Biochemist: The target is a DUF7344 domain-containing protein from Halobacteriales, and the nanobody covers a mostly helical surface, with loops and a strand at its edges. Greasy and charged side chains lie close together there. Both chains are numbered sequentially as shown, not by an antibody scheme.

Target sequence: MVDRLFEAMSNTQRRRVLVALLERDSREDVPIPEAVHTGEKTLTGLRREMHHSHLPKLEAMGYVRWDQDSQTVTRGPQFEEIAPLLQLLLTNEDALPDEFP

Starting nanobody sequence: QVQLQESGGGLVQPGGSLRLSCAASGSIDLLLNMGWYRQAPGKQREQVATIYRYSDPEYADSVKGRFTISRDNAKNTVYLQMNSLKPEDTAVYYCNARYSLPGTPSETSWGQGTQVTVSS

Predicted structure:
Amino acid sequence: MVDRLFEAMSNTQRRRVLVALLERDSREDVPIPEAVHTGEKTLTGLRREMHHSHLPKLEAMGYVRWDQDSQTVTRGPQFEEIAPLLQLLLTNEDALPDEFP
Amino acid sequence: QVQLQESGGGLVQPGGSLRLSCAASGSIDLLLNMGWYRQAPGKQREQVATIYRYSDPEYADSVKGRFTISRDNAKNTVYLQMNSLKPEDTAVYYCNARYSLPGTPSETSWGQGTQVTVSS
């Protein structure tokens, strides 16, 4: 379980998806990649990474539900497993590198 | 326990402006978002605007370009600047906040509501 939490957190794009879900109501759909696009990558390139790597991984861990038809995510059945870690990090953001999330 | 205090509602003519305020007080470990919802008679409560910690603010389509949400972090206060008001904006406006207290899961609190009436 702990290893799964840190594996989910080991990539910037996955962290941004998880934070976007945390700061919204549990039933809200989050459009991906649009909601987490910061301009460091093209929207097309980010969509490719999300489809091939990040969303499948987060879905397999149970942290997101991915609707490929609508290109949105919602909180998955295991999201409450990682939510306390996300909250701990956000309450201590002064101790984190500026690039966080 | 987080308490939300709304102010700034009132009666205004079409085309006028109002600024709503909502101050959050209490022992807050993490404030995730604050926002405004409204409910007109006979209608469901709807989102008006939400301001987040990391994400860009979100607005209902019906208010985009006319309303602006902002916050003053030093005062834990969120504002809703409402310009070009229309009769269909008449509603009770509710502030809400999503937050966590030390050692607890996140939760949502609501304000009591403030009446906005747009009428000739």
């Amino acid at each position: 379980m702990v290893d799964r939490l840190f594996e989910a957190m080991s990539n910037t794009q996955r962290r941004r998806v998880l934070v976007a879900l945390l700061e919204r109501d549990s039933r809200e759909d989050v459009p991906i990649p649009e909601a987490v696009h910061t301009g460091e990558k093209t929207l097309t390139g980010l969509r490719r990474e999300m489809h091939h790597s990040h969303l499948p991984k987060l879905e397999a861990m149970g942290y997101v539900r991915w609707d490929q038809d609508s290109q949105t995510v919602t909180r998955g059945p295991q999201f409450e497993e990682i939510a306390p870690l996300l909250q701990l990090l956000l309450t201590n953001e002064d101790a984190l590198p500026d690039e966080f999330p | 326990q987080v308490q939300l205090q709304e102010s700034g509602g009132g009666l205004v003519q079409p085309g006028g402006s109002l600024r709503l305020s909502c101050a959050a007080s209490g022992s807050i470990d993490l404030l995730l978002n604050m926002g405004w919802y409204r409910q007109a008679p006979g209608k469901q409560r709807e989102q008006v605007a939400t301001i987040y910690r990391y994400s860009d603010p979100e607005y209902a389509d019906s208010v985009k370009g006319r309303f602006t949400i902002s916050r003053d972090n030093a005062k834990n206060t969120v504002y809703l600047q409402m310009n070009s008001l229309k009769p269909e904006d008449t509603a009770v406006y509710y502030c809400n906040a999503r937050y966590s207290l030390p050692g607890t899961p996140s939760e949502t609190s609501w304000g009591q509501g403030t009446q906005v009436t747009v009428s000739s």

What holds the starting design in place?

Structural biologist: In the model, its CDR2 does most of the work. The binder's Tyr54 rests on the target's Val19, Leu90 and Pro101 and hydrogen-bonds to Glu93, while Arg53 forms a salt bridge with Glu93. Ser55 hydrogen-bonds to Glu23 and Arg24, and Glu58 pairs with Arg24. From CDR1, Asp29, Leu30 and Leu32 add packing, and Asn33 bonds to the backbone of Glu23. All of this is computed, not measured: a structure prediction model supplies the poses, and its own score for the interface is the basis for judging every swap.

Biochemist: With that design as the baseline, take a candidate with aspartate 29 to serine, leucine 30 to isoleucine, arginine 53 to lysine and serine 100 to phenylalanine. How does it fare?

Structural biologist: It ranks level with the baseline, which stays as it is. Ser29 makes only slight contact with Thr91, where Asp29 packed against it. Ile30 trades Gln87 for Thr91 and keeps Leu90. Lys53 preserves both the backbone bond to Glu23 and the salt bridge with Glu93, as expected from its matching charge. In CDR3, Phe100 gains packing on Leu22 and Gln87, but the binder's Leu32 lets go of Leu22. Gains and losses seem to offset each other.

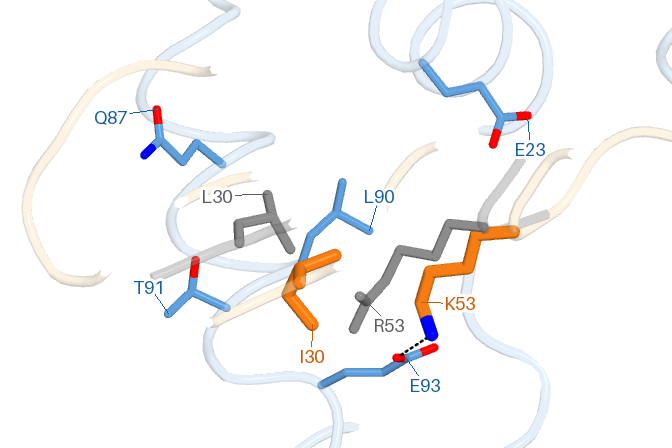
Arginine 53 to lysine and leucine 30 to isoleucine, near the target's Glu23, Gln87, Leu90, Thr91 and Glu93; old side chains are gray, new ones orange and target residues blue. The close-ups each come from a single predicted structure, whose polar contacts are dashed; the text follows the consensus of the predictions, so the two can differ.

Biochemist: Still from the starting design: leucine 32 to valine, tyrosine 52 to arginine, tyrosine 54 to glutamate and serine 55 to threonine?

Structural biologist: This one ranks far worse and is dropped. The model doesn't settle on a reliable pose, so there are no new contacts to read. What is at stake is clear from the old ones: Leu32 on Leu22 and Glu23, Tyr52 on Glu23 and Arg24, and the rich contacts of Tyr54 and Ser55. A likely problem is charge, since Glu54 would sit near Glu23 and Glu93, and Arg52 near Arg24. The four swaps can't be separated.

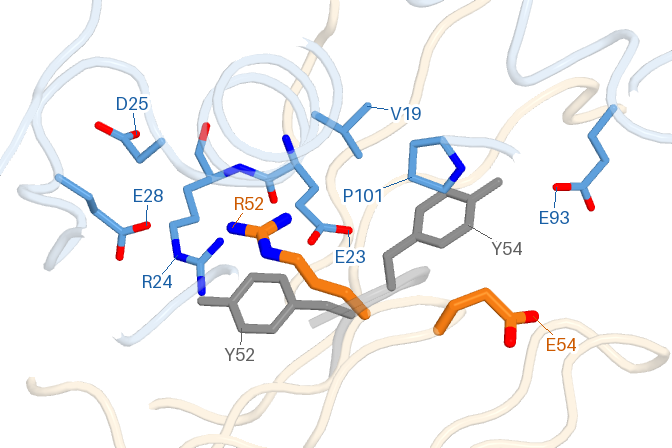
Tyrosine 54 to glutamate and tyrosine 52 to arginine, laid onto the earlier design's pose, with Val19, Glu23, Arg24, Asp25, Glu28, Glu93 and Pro101 of the target.

Biochemist: What if the same baseline takes aspartate 29 to isoleucine, leucine 30 to valine, arginine 53 to lysine and tyrosine 54 to arginine?

Structural biologist: The modelled interface deteriorates badly, and the baseline stands. Again there is no dependable pose. Arg54 could in principle attract Glu93, but it would also put a charge where Tyr54 rests on Val19, Leu90 and Pro101, which may be the cost. Lysine 53 was tolerated in the first candidate, so it is a less obvious suspect, though this set doesn't clear it.

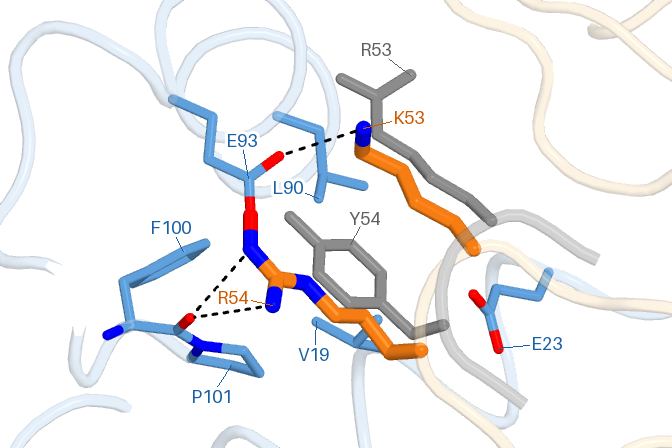
Tyrosine 54 to arginine and arginine 53 to lysine, beside the target's Val19, Glu23, Leu90, Glu93, Phe100 and Pro101.

Biochemist: And a smaller set on that baseline: leucine 30 to valine, arginine 53 to lysine, tyrosine 54 to threonine?

Structural biologist: It is predicted to bind worse, so nothing carries forward. The pose is too uncertain to interpret. Threonine is much smaller than tyrosine and has no ring, so it probably covers less of Val19, Leu90 and Pro101. Val30 is also shorter than the leucine that packed on Gln87 and Leu90, and may contribute.

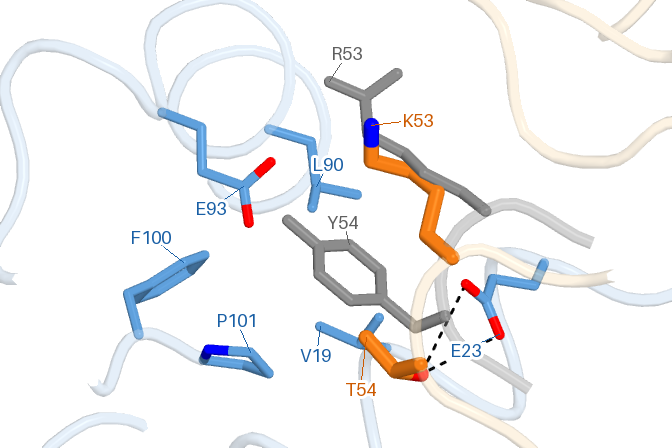
Tyrosine 54 to threonine and arginine 53 to lysine, with Val19, Glu23, Leu90, Glu93, Phe100 and Pro101 of the target.

Biochemist: Now tyrosine 52 to histidine with proline 105 to glutamine, again on the starting design?

Structural biologist: That pair ranks worse, and the baseline is unchanged. Tyr52 packs on Glu23 and Arg24, whereas Pro105 only grazes Gln87, so position 52 has more to lose. Histidine is smaller and more polar than tyrosine, which could weaken that packing. With no trustworthy pose, this remains a guess.

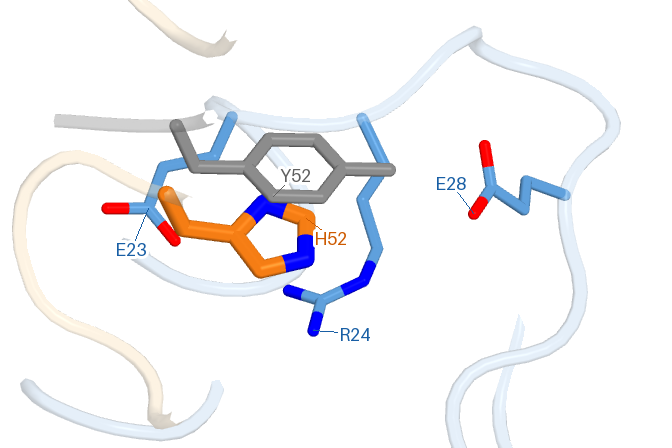
Tyrosine 52 to histidine, shown with the target's Glu23, Arg24 and Glu28.

Biochemist: Keep the starting design once more, with arginine 53 to lysine and serine 106 to alanine. What changes?

Structural biologist: The modelled interface improves, so Lys53 and Ala106 join the baseline. Lys53 keeps its backbone bond to Glu23, although the salt bridge with Glu93 is absent from this model. Ala106 makes a backbone hydrogen bond to Gln87, where Ser106 had only a slight touch. The unaltered Ser100 and Thr104 also bond to Gln87, and Tyr54 now packs on Glu23 too. The firmer hold on Gln87 is a plausible reason, but the two swaps arrive together.

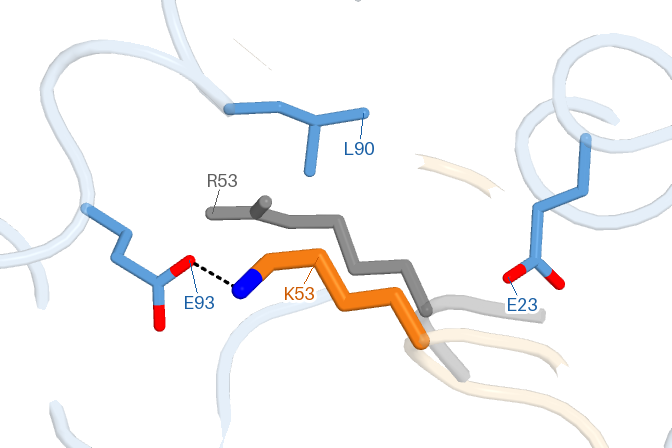
Arginine 53 to lysine, near Glu23, Leu90 and Glu93 of the target.

Biochemist: On this new baseline, try aspartate 56 to glycine, serine 100 to isoleucine and threonine 104 to arginine.

Structural biologist: It ranks better, and all three swaps are kept. Ile100 replaces serine's hydrogen bond to Gln87 with packing on Gln87 and Thr91; its larger greasy side chain probably covers more surface. Arg104 retains the backbone bond to Gln87, and position 56 has no steady target contact before or after. Elsewhere, Tyr37 and Tyr52 gain hydrogen bonds to Glu28. Which swap matters most is not resolved.

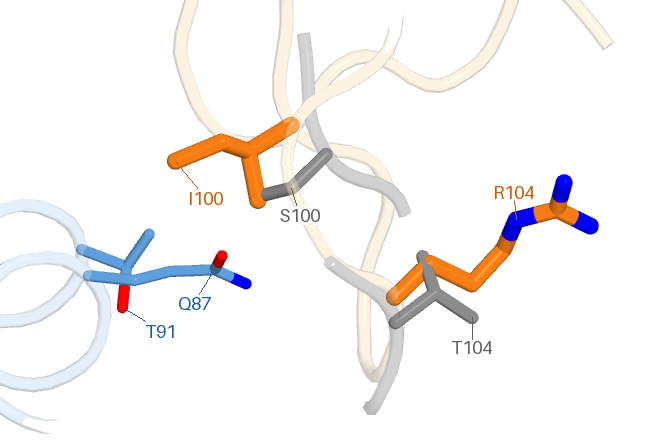
Serine 100 to isoleucine and threonine 104 to arginine, with the target's Gln87 and Thr91.

Biochemist: From there, serine 55 to aspartate and arginine 98 to leucine?

Structural biologist: The candidate is predicted to bind far worse, so both are discarded. Ser55 had bonded to Glu23 and Arg24 and packed on Ala35. Asp55 finds a salt bridge with Arg24 but sits close to Glu23, and like charges repel, a probable penalty. In the baseline, the side chain of Arg98 also bonds to the backbone of Leu22 and Arg24; Leu98 keeps only packing on Glu23 and Arg24. Either swap could be responsible.

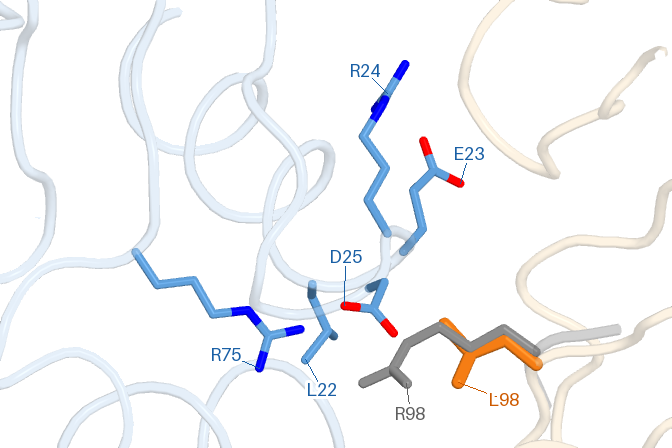
Arginine 98 to leucine, beside Leu22, Glu23, Arg24, Asp25 and Arg75 of the target.

Biochemist: With serine 55 and arginine 98 restored, how about lysine 53 to tryptophan and serine 55 to leucine?

Structural biologist: The modelled interface deteriorates, and the baseline holds. Trp53 still makes the backbone bond to Glu23. Leu55 packs on Arg16, Val19 and Ala20, but Ser55's bonds to Glu23 and Arg24 and its packing on Ala35 disappear. Tyr37 and Tyr52 also lose Glu28, and Tyr54 loses Val19. Leucine has no polar group to replace serine's, which may explain part of the result.

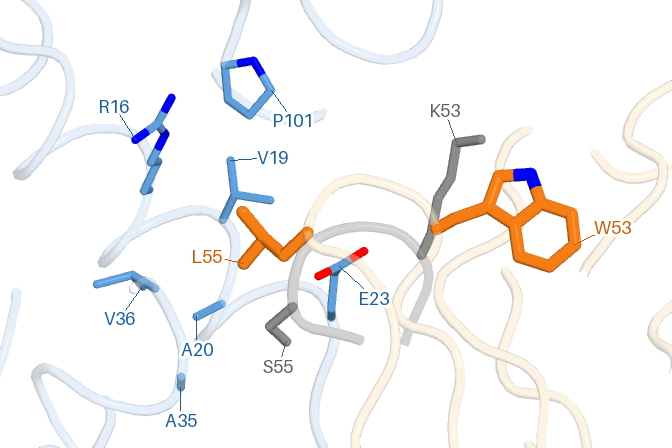
Serine 55 to leucine and lysine 53 to tryptophan, with the target's Arg16, Val19, Ala20, Glu23, Ala35, Val36 and Pro101.

Biochemist: Same baseline, arginine 98 to serine and proline 105 to methionine?

Structural biologist: Far worse again in the ranking, and neither swap is kept. Ser98 has no steady target contact, so Arg98's bonds to the backbone of Leu22 and Arg24 and its packing on Glu23 and Arg24 all go. Serine is probably just too small to reach them. Met105 loses a contact with Gln87 that was slight anyway. Lys53 gains a salt bridge with Glu93, evidently not enough to compensate.

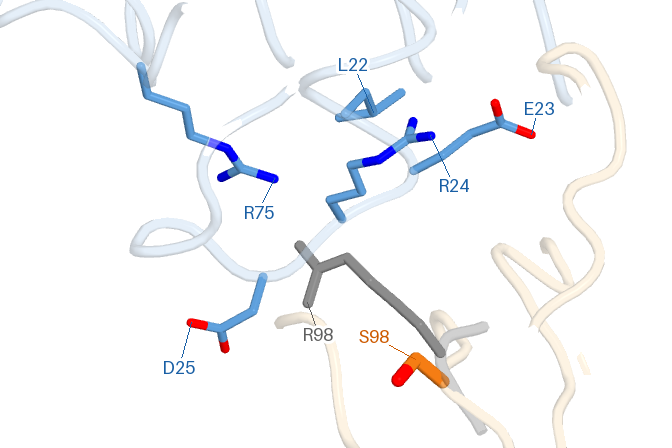
Arginine 98 to serine, near Leu22, Glu23, Arg24, Asp25 and Arg75 of the target.

Biochemist: What about larger rings in CDR2: tyrosine 54 to tryptophan and serine 55 to phenylalanine?

Structural biologist: This is predicted to bind far worse, leaving the baseline alone. Trp54 keeps Tyr54's packing and its hydrogen bond to Glu93, losing only the backbone bond to Glu23. Phe55 changes more: it packs on Arg16, Ala20, Glu23 and Val36, but gives up the bonds to Glu23 and Arg24 and the contact with Ala35. A bulky, nonpolar ring looks like a poor stand-in for serine, though Trp54 may share the blame.

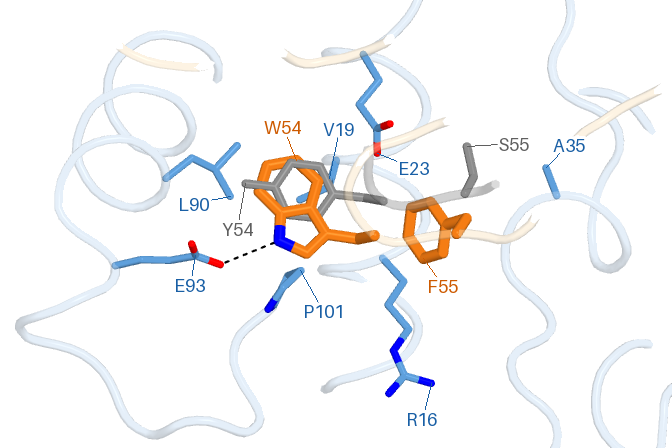
Tyrosine 54 to tryptophan and serine 55 to phenylalanine, with Arg16, Val19, Glu23, Ala35, Leu90, Glu93 and Pro101 of the target.

Biochemist: Then aspartate 29 to leucine, asparagine 33 to glycine, tyrosine 54 to valine and proline 57 to isoleucine, on the same baseline?

Structural biologist: The candidate ranks better, and all four swaps enter the baseline. The contacts explain this only in part. Leu29 packs on Thr91, where Asp29 had come to do little. But Gly33 loses the bond to the backbone of Glu23, and Val54 gives up Leu90 and Glu93 while keeping Val19, Pro101 and its backbone bond to Glu23. Ile57, like Pro57, has no steady contact. Lys53 regains its salt bridge with Glu93, and Ser55 adds Ala20.

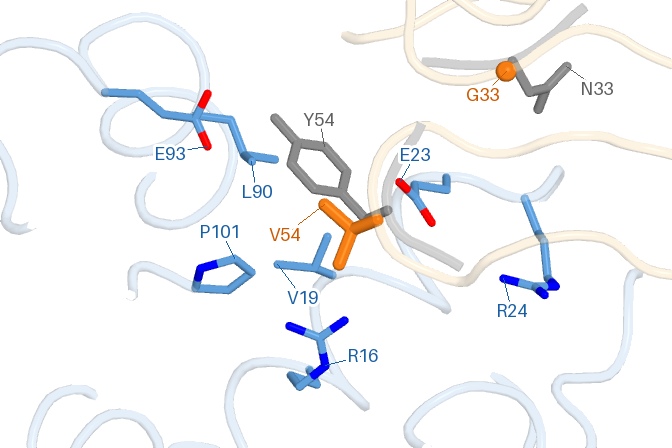
Tyrosine 54 to valine and asparagine 33 to glycine, beside the target's Arg16, Val19, Glu23, Arg24, Leu90, Glu93 and Pro101.

Biochemist: Building on that: leucine 30 to phenylalanine, valine 54 to leucine, arginine 98 to tyrosine and isoleucine 100 to leucine?

Structural biologist: The modelled interface deteriorates sharply, so the baseline remains. Leu54 gains Leu90 and the target's Phe100, but Phe30 loses Leu90 and Leu100 loses Thr91. Tyr98 keeps a bond to the backbone of Arg24, not the one to Leu22; it also lacks arginine's positive charge beside Glu23, a possible cost. Lys53 loses its backbone bond to Glu23 as well. No single swap can be blamed.

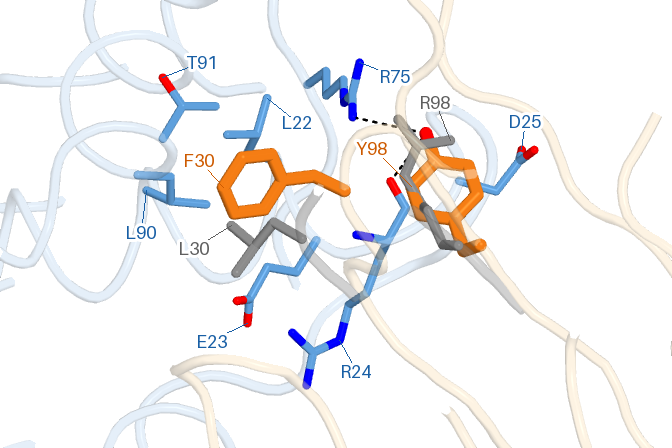
Arginine 98 to tyrosine and leucine 30 to phenylalanine, with Leu22, Glu23, Arg24, Asp25, Arg75, Leu90 and Thr91 of the target.

Biochemist: And leucine 29 to phenylalanine with serine 55 to asparagine?

Structural biologist: It ranks far worse and goes no further. Phe29 still packs on Thr91, so the visible change is at 55. Asn55 bonds to Arg16 and Glu23, but loses Ser55's backbone bond to Glu23, its link to Arg24 and its packing on Ala20 and Ala35. Asparagine is polar too, so its extra size may be what displaces these contacts.

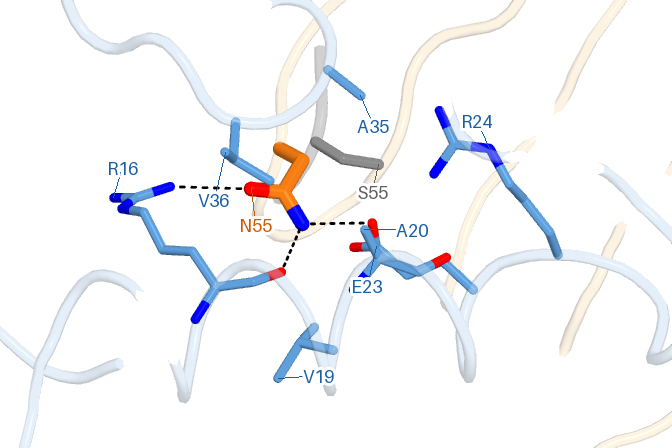
Serine 55 to asparagine, near the target's Arg16, Val19, Ala20, Glu23, Arg24, Ala35 and Val36.

Biochemist: Does the baseline accept leucine 32 to isoleucine and isoleucine 100 to glutamine?

Structural biologist: No, it is predicted to bind far worse with them. Ile32 packs on Glu23 just as Leu32 did. Gln100 exchanges packing on Gln87 and Thr91 for a hydrogen bond to Gln87, and losing that greasy cover is a reasonable suspect. Tyr37 also loses Glu28. The contacts can't rule out a cost from Ile32.

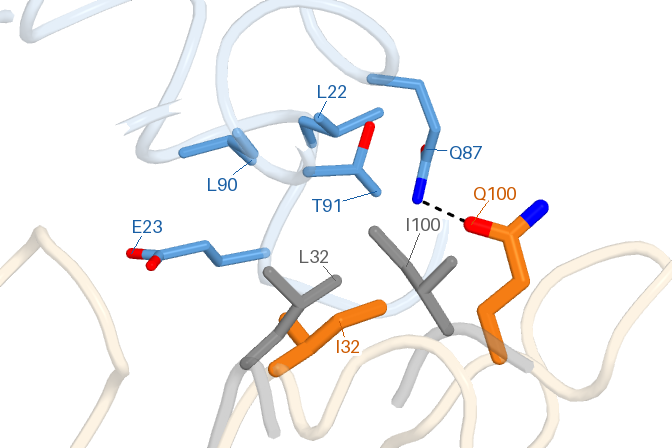
Leucine 32 to isoleucine and isoleucine 100 to glutamine, with Leu22, Glu23, Gln87, Leu90 and Thr91 of the target.

Biochemist: Suppose it takes leucine 32 to tryptophan, proline 105 to valine and alanine 106 to proline.

Structural biologist: The ranking drops by a large margin, and the baseline is kept. Trp32 spreads over Leu22, Glu23, Gln87 and Leu90, more than Leu32 touched. Pro106, however, loses the backbone bond to Gln87, in keeping with proline's limited capacity for such bonds. Val105 loses a slight contact. More packing at 32 does not rescue the set.

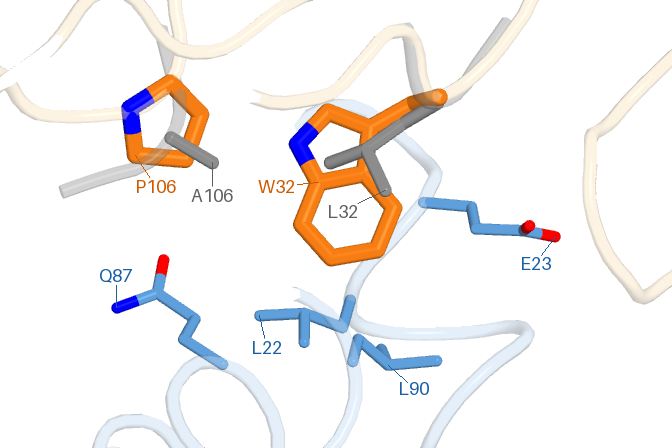
Leucine 32 to tryptophan and alanine 106 to proline, beside the target's Leu22, Glu23, Gln87 and Leu90.

Biochemist: And tyrosine 52 to arginine, valine 54 to isoleucine, isoleucine 100 to leucine and threonine 108 to asparagine?

Structural biologist: That candidate ranks worse, so the baseline is retained. Several contacts look sound: Ile54 packs on Val19, Glu23 and Pro101, Leu100 holds Gln87 and Thr91, and Asn108 bonds to Asp25. Arg52, though, loses Tyr52's hydrogen bond to Arg24 and places a like charge beside it, the likeliest weakness.

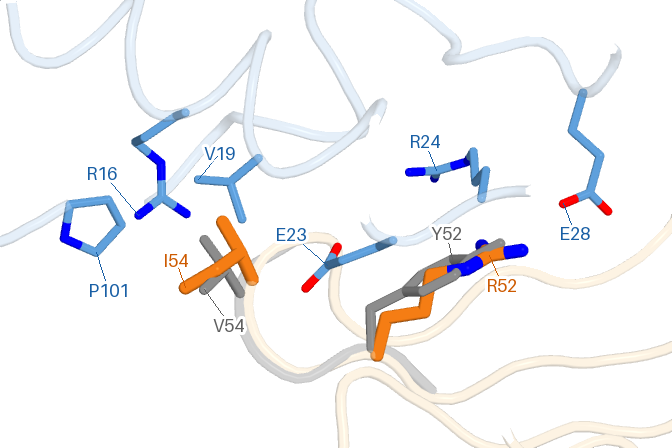
Valine 54 to isoleucine and tyrosine 52 to arginine, with Arg16, Val19, Glu23, Arg24, Glu28 and Pro101 of the target.

Biochemist: Which design comes out on top?

Structural biologist: The baseline carrying Leu29, Gly33, Lys53, Val54, Gly56, Ile57, Ile100, Arg104 and Ala106. It ranks far better than the starting design, and its modelled interface is confident, though whether it really binds is unknown.

Final nanobody sequence: QVQLQESGGGLVQPGGSLRLSCAASGSILLLLGMGWYRQAPGKQREQVATIYKVSGIEYADSVKGRFTISRDNAKNTVYLQMNSLKPEDTAVYYCNARYILPGRPAETSWGQGTQVTVSS

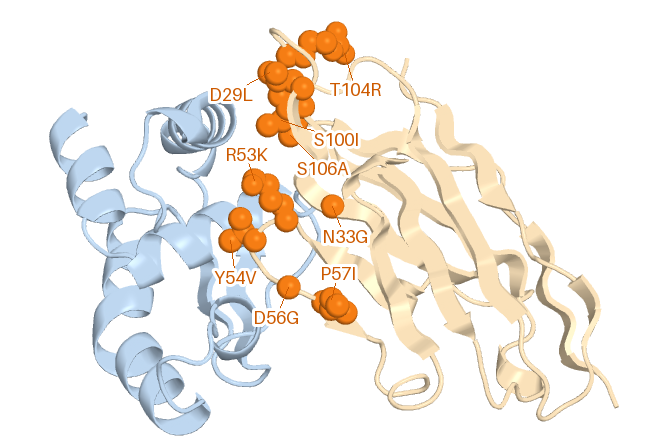
The whole final complex, with the target pale blue, the binder pale orange and the side chains that differ from the start as orange spheres.

Biochemist: So what does this target want from a binder?

Structural biologist: The predictions favor a small, polar serine at 55, close to Glu23, Arg24, Ala20 and Ala35; every larger replacement comes in a losing set. They favor arginine at 98, reaching the backbone of Leu22 and Arg24, and tyrosine at 52 rather than histidine or a second positive charge beside Arg24. Lysine suits 53, near Glu23 and Glu93, though arginine does similar work.

Position 54 needs a side chain that rests on Val19 and Pro101. Tyrosine and then valine serve in the leading designs, while charged residues and threonine appear only in losing sets. Around Gln87, Leu90 and Thr91, the favored picture is leucine at 29, 30 and 32, isoleucine at 100, and a backbone free to bond at 104 and 106, which argues against proline at 106.

Most swaps came in groups, so these are leanings, not proofs. The broader caution is that added bulk or an extra contact doesn't guarantee a better predicted interface: the established contacts with Glu23, Arg24 and Gln87 need to survive too.